The target is a bacterial mRNA interferase: MGVVTDVAVSRGDIFLVALNPTRGQEIRKTRPCVVVSPDELNAHMGTFIVAPLTTGAYPYPFRVPCSFQGKEGHVVPDQLRTVDRERLVKRLGTLPNDTLHQLLTILQEMFAF

The starting binder is an antibody Fv: VH: QVQLQESGPGLVKPSETLSLTCTVSGFLISSSRLHWVRQAPGKGLEWLGVIYVSGYTTYNTPFTSRLTISVDTSKNQFSLKLSSVTAADTAVYYCARSYFQALDHWGQGTLVTVSS VL: EIVLTQSPDFQSVTPKEKVTITCRASQSISGYLHWYQQKPDQSPKLLIKHASILESGIPSRFSGSGSGTDFTLTINSLEAEDAATYYCQQSYNTRYTFGQGTKLEIK

Predicted structure:
């Protein structure tokens, strides 16, 4: 597992994220994730809030369709996770800006009364 | 209760700028996505664009050079400016709110006629 | 651009009949398809969101189904007040598009 120590982490960046150790039936794989934590925190914290990307997921109203590296899929904000910088394996790219704004809006709507 | 209401001049001359305001109540404009949609007489609905809570905008592709959507949070209003209008821009203009990507609340609409 | 094509453009219908309206997308839009009703001189009203979820306050005679490219709006016993134009709209792309509309009239 490589540690991404020399690359700035910005909101909207997509990283390959290491998910171990796991327990029981938990998925033990690296997964693409988009950074949703604000840059004010990303610049100063050792942890980041990320949402996974997945292919073929059911299109619940709170999921965000996206195309990434030629594959159709979803950002899955219902599976937010805080991860340490050491779990960031590799920078894969960025979410298009209009898709990022849609995602952040969905997160706000999920938590609104 | 959520309400949106369009206002502005009903008549605009060709080549000038169409300018409309949407006044909202029953929710904070800073917490919603706000859209403009228009409908030419006897025609279907045409999505124009959206402004997000961050101030970021996305416009329908044919309008990217002529359309500006903006927000004034102190007045709970958002606006549309469409420059260089022609008769083809004659339409009823609606403002609308989205919630989980569906346009769940619409204004009453205002007719804007582009005529010399 | 995602093009939505509705069928039929126009239908003259009898009260109490079952009515179906289709919406076909030019590419897969998964389940990101919404239906609106517009009566003459009124604003559109949301009926169905995310292909099959009935909006609060909408009568249960309205239902939606489909995924991918093919979607259907069904009115299971048409009432006179359902005479209107119906539009589908996709939100799969961040740039929304509407279908051309389907006008229902009462015989």
């Amino acid at each position: 597992m490589g540690v991404v120590t020399d690359v700035a982490v910005s909101r909207g960046d997509i990283f390959l994220v290491a998910l171990n150790p796991t327990r029981g039936q938990e998925i033990r794989k690296t997964r693409p994730c988009v950074v949703v934590s604000p840059d004010e925190l990303n610049a100063h914290m050792g942890t980041f809030i990320v949402a996974p990307l997945t292919t073929g997921a059911y299109p619940y109203p709170f999921r965000v369709p996206c195309s990434f590296q030629g594959k159709e899929g979803h950002v899955v904000p219902d599976q937010l996770r805080t991860v340490d910088r050491e779990r960031l394996v590799k920078r894969l790219g960025t979410l298009p800006n209009d898709t990022l704004h849609q995602l952040l809006t969905i997160l706000q709507e999920m938590f609104a009364f | 209760q959520v309400q949106l209401q369009e206002s502005g001049p009903g008549l605009v001359k060709p080549s000038e700028t169409l300018s409309l305001t949407c006044t909202v109540s029953g929710f904070l404009i800073s917490s919603s996505r706000l859209h403009w949609v228009r409908q030419a007489p006897g025609k279907g609905l045409e999505w124009l664009g959206v402004i997000y809570v961050s101030g970021y905008t996305t416009y329908n592709t044919p309008f990217t050079s002529r359309l500006t959507i903006s927000v004034d949070t102190s007045k709970n209003q958002f606006s549309l400016k469409l420059s260089s209008v022609t008769a083809a821009d004659t339409a009823v203009y609606y403002c609308a709110r989205s919630y989980f990507q569906a346009l769940d609340h619409w204004g009453q609409g205002t007719l804007v006629t582009v005529s010399s | 651009e995602i093009v939505l094509t509705q069928s039929p453009d126009f239908q003259s219908v009898t009260p109490k009949e079952k009515v179906t309206i289709t919406c076909r997308a030019s590419q897969s839009i998964s389940g990101y398809l919404h239906w609106y009703q517009q009566k003459p001189d009124q604003s559109p009203k949301l009926l169905i969101k995310h292909a099959s979820i009935l909006e609060s306050g909408i009568p249960s005679r309205f239902s939606g189904s489909g995924s991918g490219t093919d979607f259907t709006l069904t009115i299971n016993s048409l009432e006179a007040e359902d005479a209107a134009t119906y539009y589908c709209q996709q939100s799969y792309n961040t740039r929304y598009t509407f279908g051309q509309g389907t006008k229902l009239e009462i015989k």

The site combines a helical stretch of the target, Asn97 to Met110, with the segment from Pro59 to Pro65 and the strand residues Glu72 and His74. Binder residues are labelled heavy or light and numbered sequentially along each chain; unlabelled residues belong to the target. Every structure and effect on binding here is computed, not measured.

The first variant combines heavy Tyr56→Leu in CDR-H2 with heavy Phe100→Met in CDR-H3. The tyrosine lies against Asn97, Asp98 and His101 and hydrogen-bonds to the Asp98 backbone, while the phenylalanine sits among Pro61, Phe62, Ile106, Glu109 and Met110. With these changes, predicted affinity falls sharply. No reliable pose emerges, so neither new contacts nor blame can be assigned. The starting design remains the parent sequence, the best so far, on which the next variant is built.

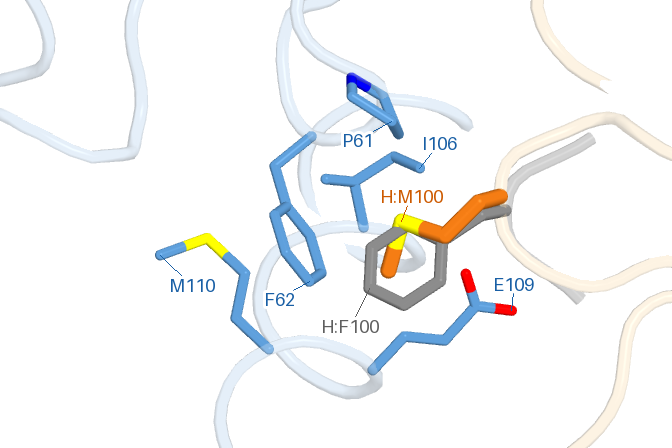
Heavy Phe100→Met, with the old side chain gray, the new one orange, and target Pro61, Phe62, Ile106, Glu109 and Met110 blue. The close-ups each come from a single predicted structure, whose polar contacts are dashed; the discussion ignores those that don't recur across predictions.

Heavy Tyr52→Leu replaces a CDR-H2 ring that touches His101 and Gln102. It would seem to leave predicted affinity where it was. Leucine keeps only His101; elsewhere, heavy Tyr99 gains a hydrogen bond to the Glu109 backbone and light Arg95 loses its salt bridge to Asp98. These shifts may offset one another, and the change is not kept.

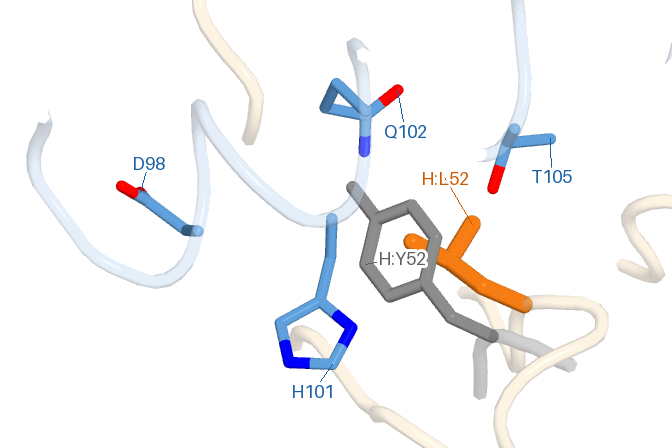
Heavy Tyr52→Leu beside target His101 and Gln102.

Heavy Ser54→Asp comes with heavy Gln101→Phe. The serine hydrogen-bonds to His101, and the CDR-H3 glutamine only grazes Arg63, Pro65, Gln102 and Ile106. Given this pair, the model would expect improved binding. Aspartate keeps the hydrogen bond, phenylalanine settles against Val64, Pro65, Gln102 and Ile106, and light Thr94 now meets Gln102. Better filling of a partly nonpolar hollow may explain the gain, though neither change is tested alone. Both enter the parent sequence.

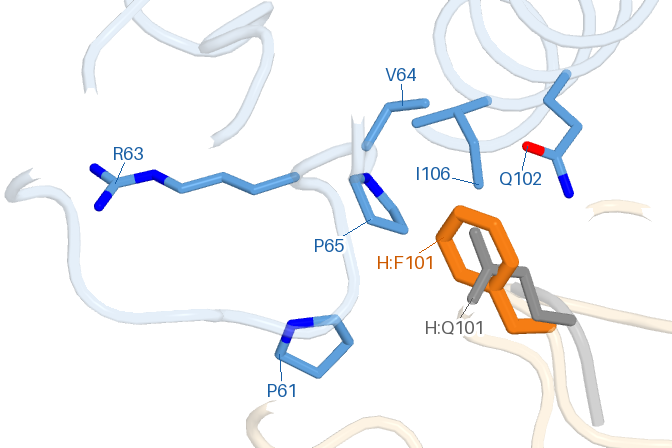
Heavy Gln101→Phe among target Val64, Pro65, Gln102 and Ile106.

Heavy Tyr52→Phe removes the hydroxyl from the ring beside His101 and Gln102. For this change, the model expects binding to hold. Both contacts persist, suggesting that the hydroxyl adds little. The parent sequence keeps tyrosine.

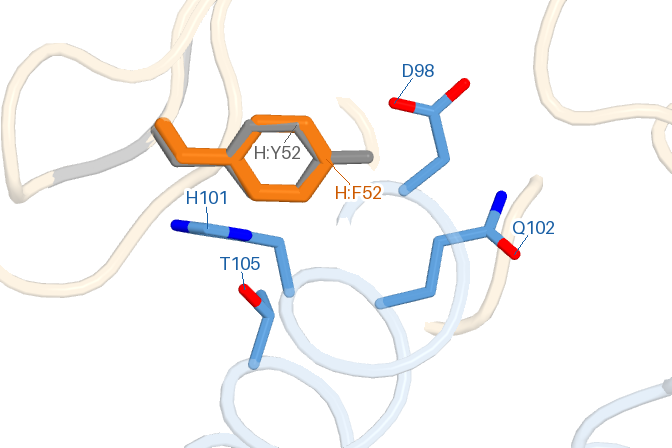
Heavy Tyr52→Phe beside target His101 and Gln102.

Heavy Arg33→Gln alters CDR-H1. The arginine forms a salt bridge with Glu109 in the starting design, but in the parent sequence it only rests on Thr105. Through this change, predicted affinity rises. Glutamine keeps that contact and adds a hydrogen bond to Thr105, so a neutral amide probably suits the threonine better than a long, charged side chain does. It is carried forward.

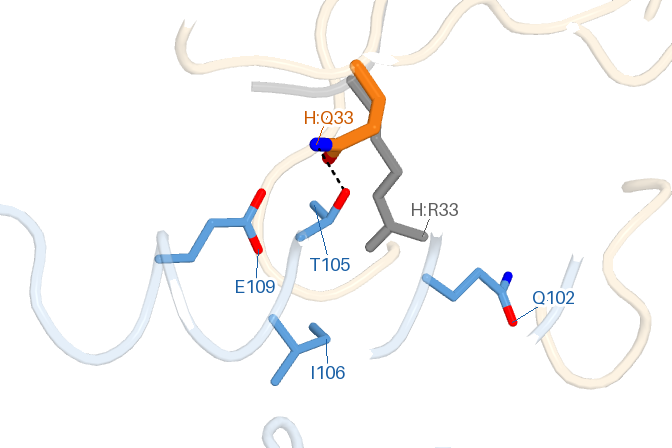
Heavy Arg33→Gln near target Thr105 and Glu109.

Heavy Tyr56→Ala is paired with heavy Tyr99→Leu. The former tyrosine covers Asn97, Asp98 and His101 and hydrogen-bonds to Asp98; the latter leans on Glu109. The pair appears to leave predicted affinity lower. Leucine still reaches Glu109, but alanine retains only His101. Heavy Val53 and heavy Asp54 gain packing against Thr105 and His101, respectively. The lost CDR-H2 ring is the likelier cause, although it is not isolated, and both changes are dropped.

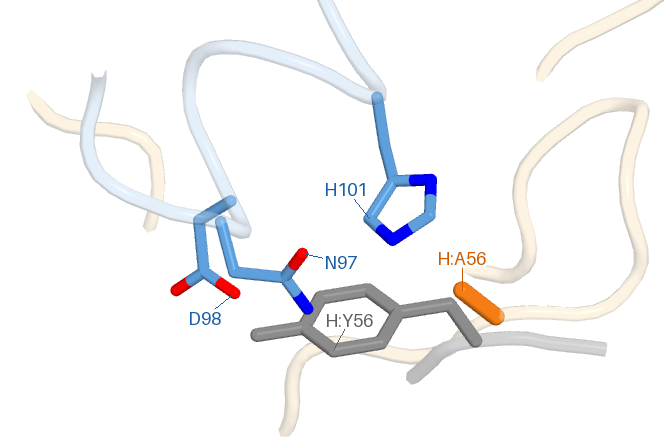
Heavy Tyr56→Ala facing target Asn97, Asp98 and His101.

Light Gly31→Tyr puts a ring into CDR-L1, where glycine scarcely reaches Pro59. Given this change, the model would expect diminished binding. The tyrosine lies against Tyr58 and Pro59, so the contacts do not explain the loss: touching more of the target need not help. Glycine stays.

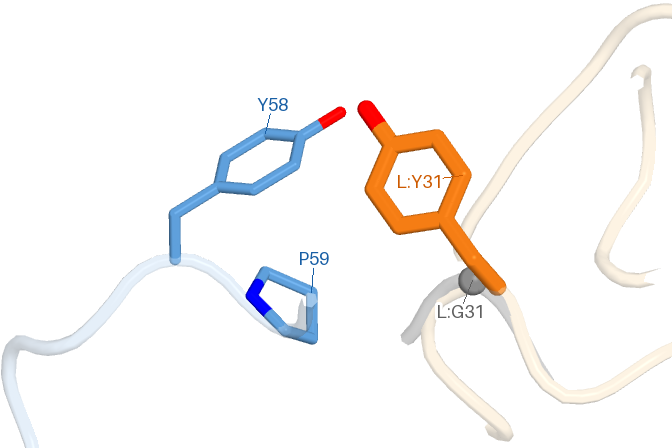
Light Gly31→Tyr beside target Tyr58 and Pro59.

Heavy Phe101→Arg replaces the ring resting on Val64, Pro65, Gln102 and Ile106. Here the model expects binding to strengthen. Arginine gives up Val64 and Pro65 but keeps the other contacts and hydrogen-bonds to the backbone of Pro61 and Arg63. Its stem can pack while its tip donates to backbone carbonyls, a combination that probably suits this hollow better than a plain ring. It joins the parent sequence.

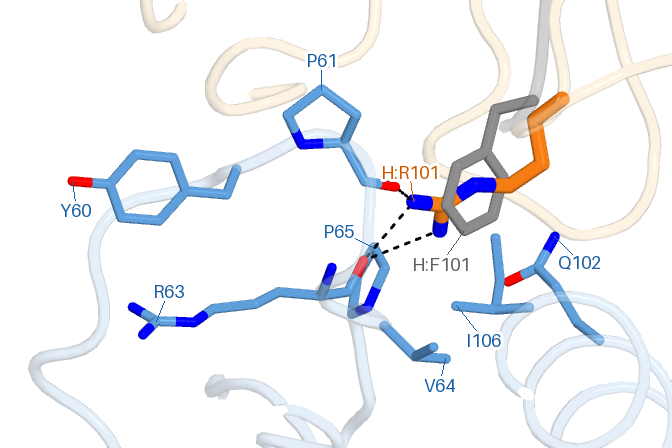
Heavy Phe101→Arg among target Pro61, Arg63, Gln102 and Ile106.

Heavy Tyr52→Phe is tried in this new setting, where the tyrosine touches only His101. With the change, modelled affinity holds steady. Phenylalanine also reaches Gln102, apparently to little effect, and is not adopted.

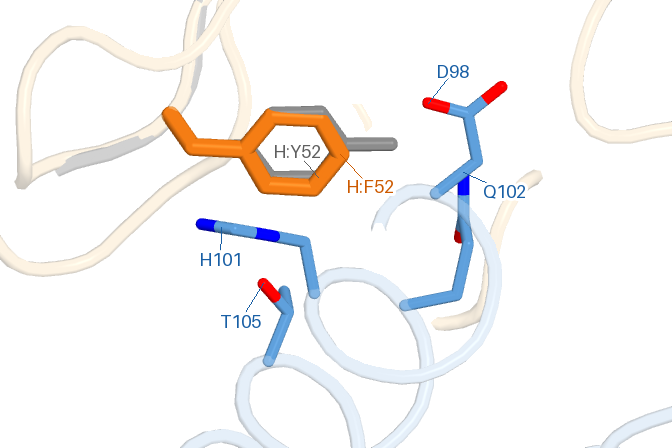
Heavy Tyr52→Phe with target Asp98, His101, Gln102 and Thr105.

Heavy Tyr56→Thr accompanies light Gly31→Ser, replacing the ring over Asn97, Asp98 and His101 and the glycine near Pro59. It would seem that the pair leaves predicted affinity far lower. Threonine touches and hydrogen-bonds to His101 alone, while serine still only brushes Pro59. Light Tyr32 gains a bond to the Tyr60 backbone, and heavy Arg101 loses Ile106. Uncovering Asn97 and Asp98 is a plausible cause, though losing the glycine may also cost. Neither change is kept.

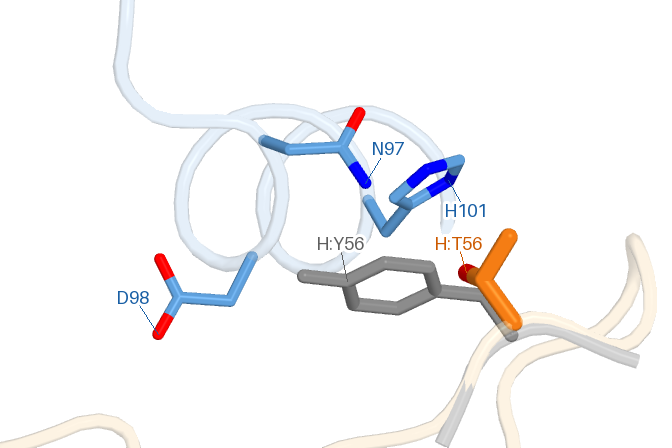
Heavy Tyr56→Thr facing target Asn97, Asp98 and His101.

Light Ser30→Asp changes a CDR-L1 residue in glancing contact with Pro59 and His74. Given this change, the model would expect essentially unaltered binding. Aspartate presses on Pro59 and hydrogen-bonds to His74. Heavy Thr58 gains packing on Asp98 and light Tyr32 bonds to the Tyr60 backbone, but heavy Phe100 loses Pro61, perhaps cancelling the gains. The parent sequence stands.

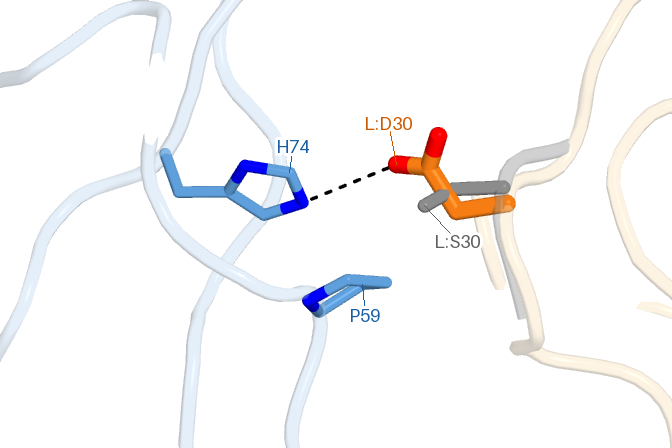
Light Ser30→Asp beside target Pro59 and His74.

Light Tyr92→Leu replaces a CDR-L3 residue that rests on Pro65 and hydrogen-bonds to Glu72. For this variant, the model expects binding to weaken. Leucine keeps Pro65 but has no hydroxyl to offer Glu72, and heavy Arg101 slips off Ile106. The missing hydrogen bond is a likely reason, and tyrosine is retained.

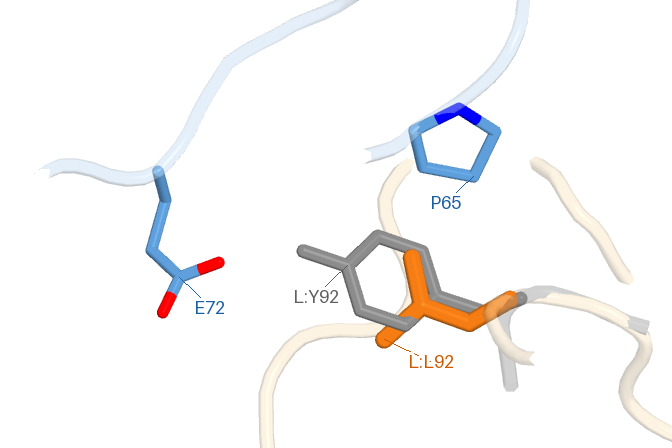
Light Tyr92→Leu beside target Pro65 and Glu72.

Heavy Phe100→Tyr adds a hydroxyl to the ring among Pro61, Phe62, Ile106, Glu109 and Met110. Through this change, computed affinity stays level. The ring keeps its contacts and adds hydrogen bonds to the backbone of Glu109 and Met110, while heavy Tyr52 regains Gln102. The new bonds may only repay the cost of taking the hydroxyl out of water. Phenylalanine stays.

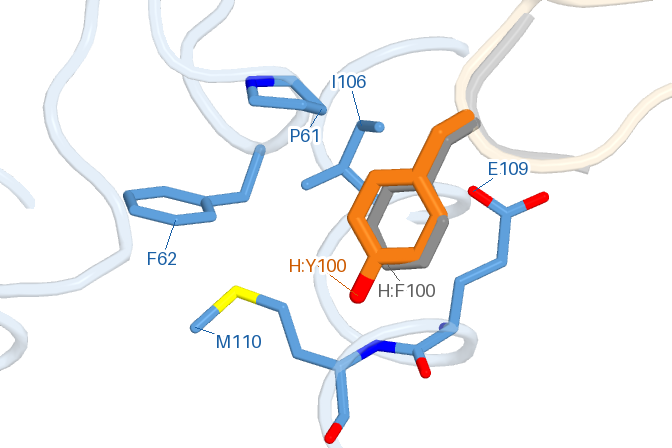
Heavy Phe100→Tyr among target Pro61, Phe62, Ile106, Glu109 and Met110.

Heavy Tyr52→His comes with light Arg95→Lys. The tyrosine touches His101, and the CDR-L3 arginine forms a salt bridge with Asp98. The pair seems to leave predicted affinity about where it was. Histidine meets His101 and Gln102, lysine hardly reaches Asp98, and light Thr94 loses its hydrogen bond there. New packing by heavy Val53, heavy Asp54 and heavy Thr58 may compensate. Neither change is carried forward.

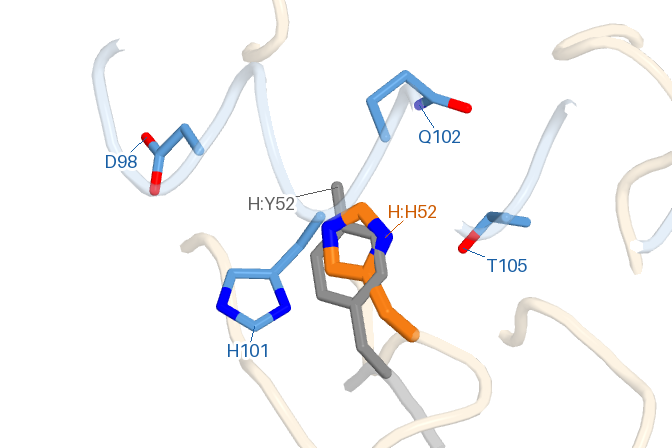
Heavy Tyr52→His beside target His101 and Gln102.

Heavy Val53→Lys lengthens a CDR-H2 side chain that just skims Gln108. Given this change, the model would expect much the same binding. Lysine lies against Gln108, a contact perhaps too peripheral to matter, and valine remains.

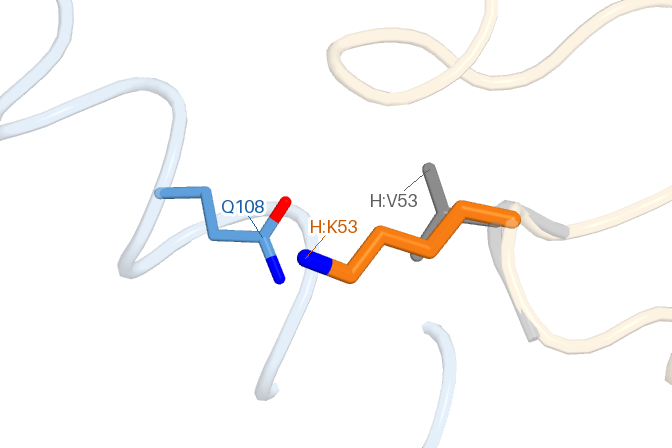
Heavy Val53→Lys beside target Gln108.

Heavy Gln33→Leu is combined with heavy Tyr56→Lys. The glutamine hydrogen-bonds to Thr105, and the tyrosine spans Asn97, Asp98 and His101. For this pair, the model expects binding to fall steeply. Leucine touches Thr105 without the bond. Lysine forms a salt bridge with Asp98 and keeps His101, but no longer reaches Asn97. Heavy Arg101 also loses Ile106, and light Thr94 its bond to Asp98. A new charge pair apparently cannot cover these combined losses, and both changes are discarded.

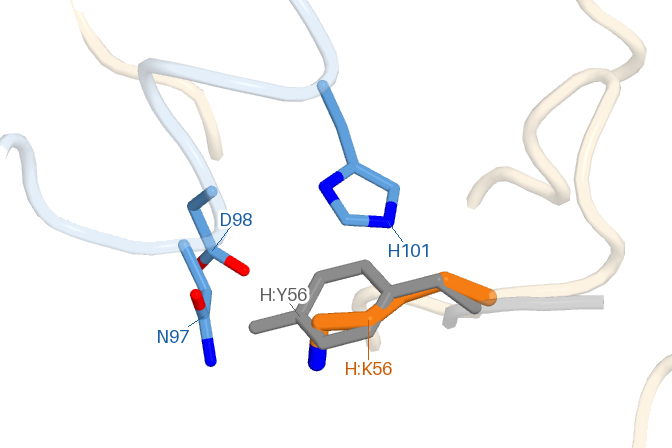
Heavy Tyr56→Lys facing target Asn97, Asp98 and His101.

The best design carries heavy Arg33→Gln, heavy Ser54→Asp and heavy Gln101→Arg, and is predicted, with a confident interface, to bind far better than the start: VH: QVQLQESGPGLVKPSETLSLTCTVSGFLISSSQLHWVRQAPGKGLEWLGVIYVDGYTTYNTPFTSRLTISVDTSKNQFSLKLSSVTAADTAVYYCARSYFRALDHWGQGTLVTVSS VL: EIVLTQSPDFQSVTPKEKVTITCRASQSISGYLHWYQQKPDQSPKLLIKHASILESGIPSRFSGSGSGTDFTLTINSLEAEDAATYYCQQSYNTRYTFGQGTKLEIK

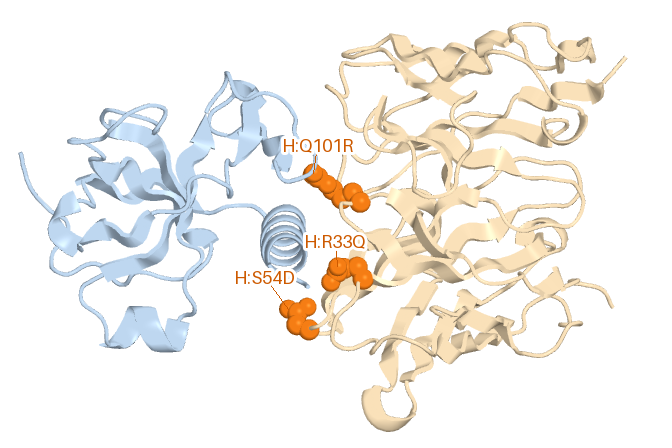
The final complex, with the target pale blue, the binder pale orange and the changed side chains as orange spheres.

Against this target, the predictions favor aromatic packing supported by well-placed hydrogen bonds. The clearest preferences are heavy Arg101, which reaches the backbone of Pro61 and Arg63 while lying on Ile106, and heavy Gln33, a neutral partner for Thr105. Heavy Asp54 bonds to His101, but its own contribution is unknown. Among the rings, the predictions favor light Tyr92 for Pro65 and Glu72, phenylalanine or tyrosine at heavy position 100, and heavy Tyr56 across Asn97, Asp98 and His101. Every variant lacking that last ring fares worse, though each also carries a second change.

Heavy position 52 tolerates leucine, phenylalanine or histidine, and the changes tried at heavy position 53 and light positions 30 and 95 make little predicted difference. The predictions argue against replacing heavy Tyr56 with a nonaromatic residue, putting bulk at light Gly31, or giving up the hydrogen bonds to Glu72 and Thr105.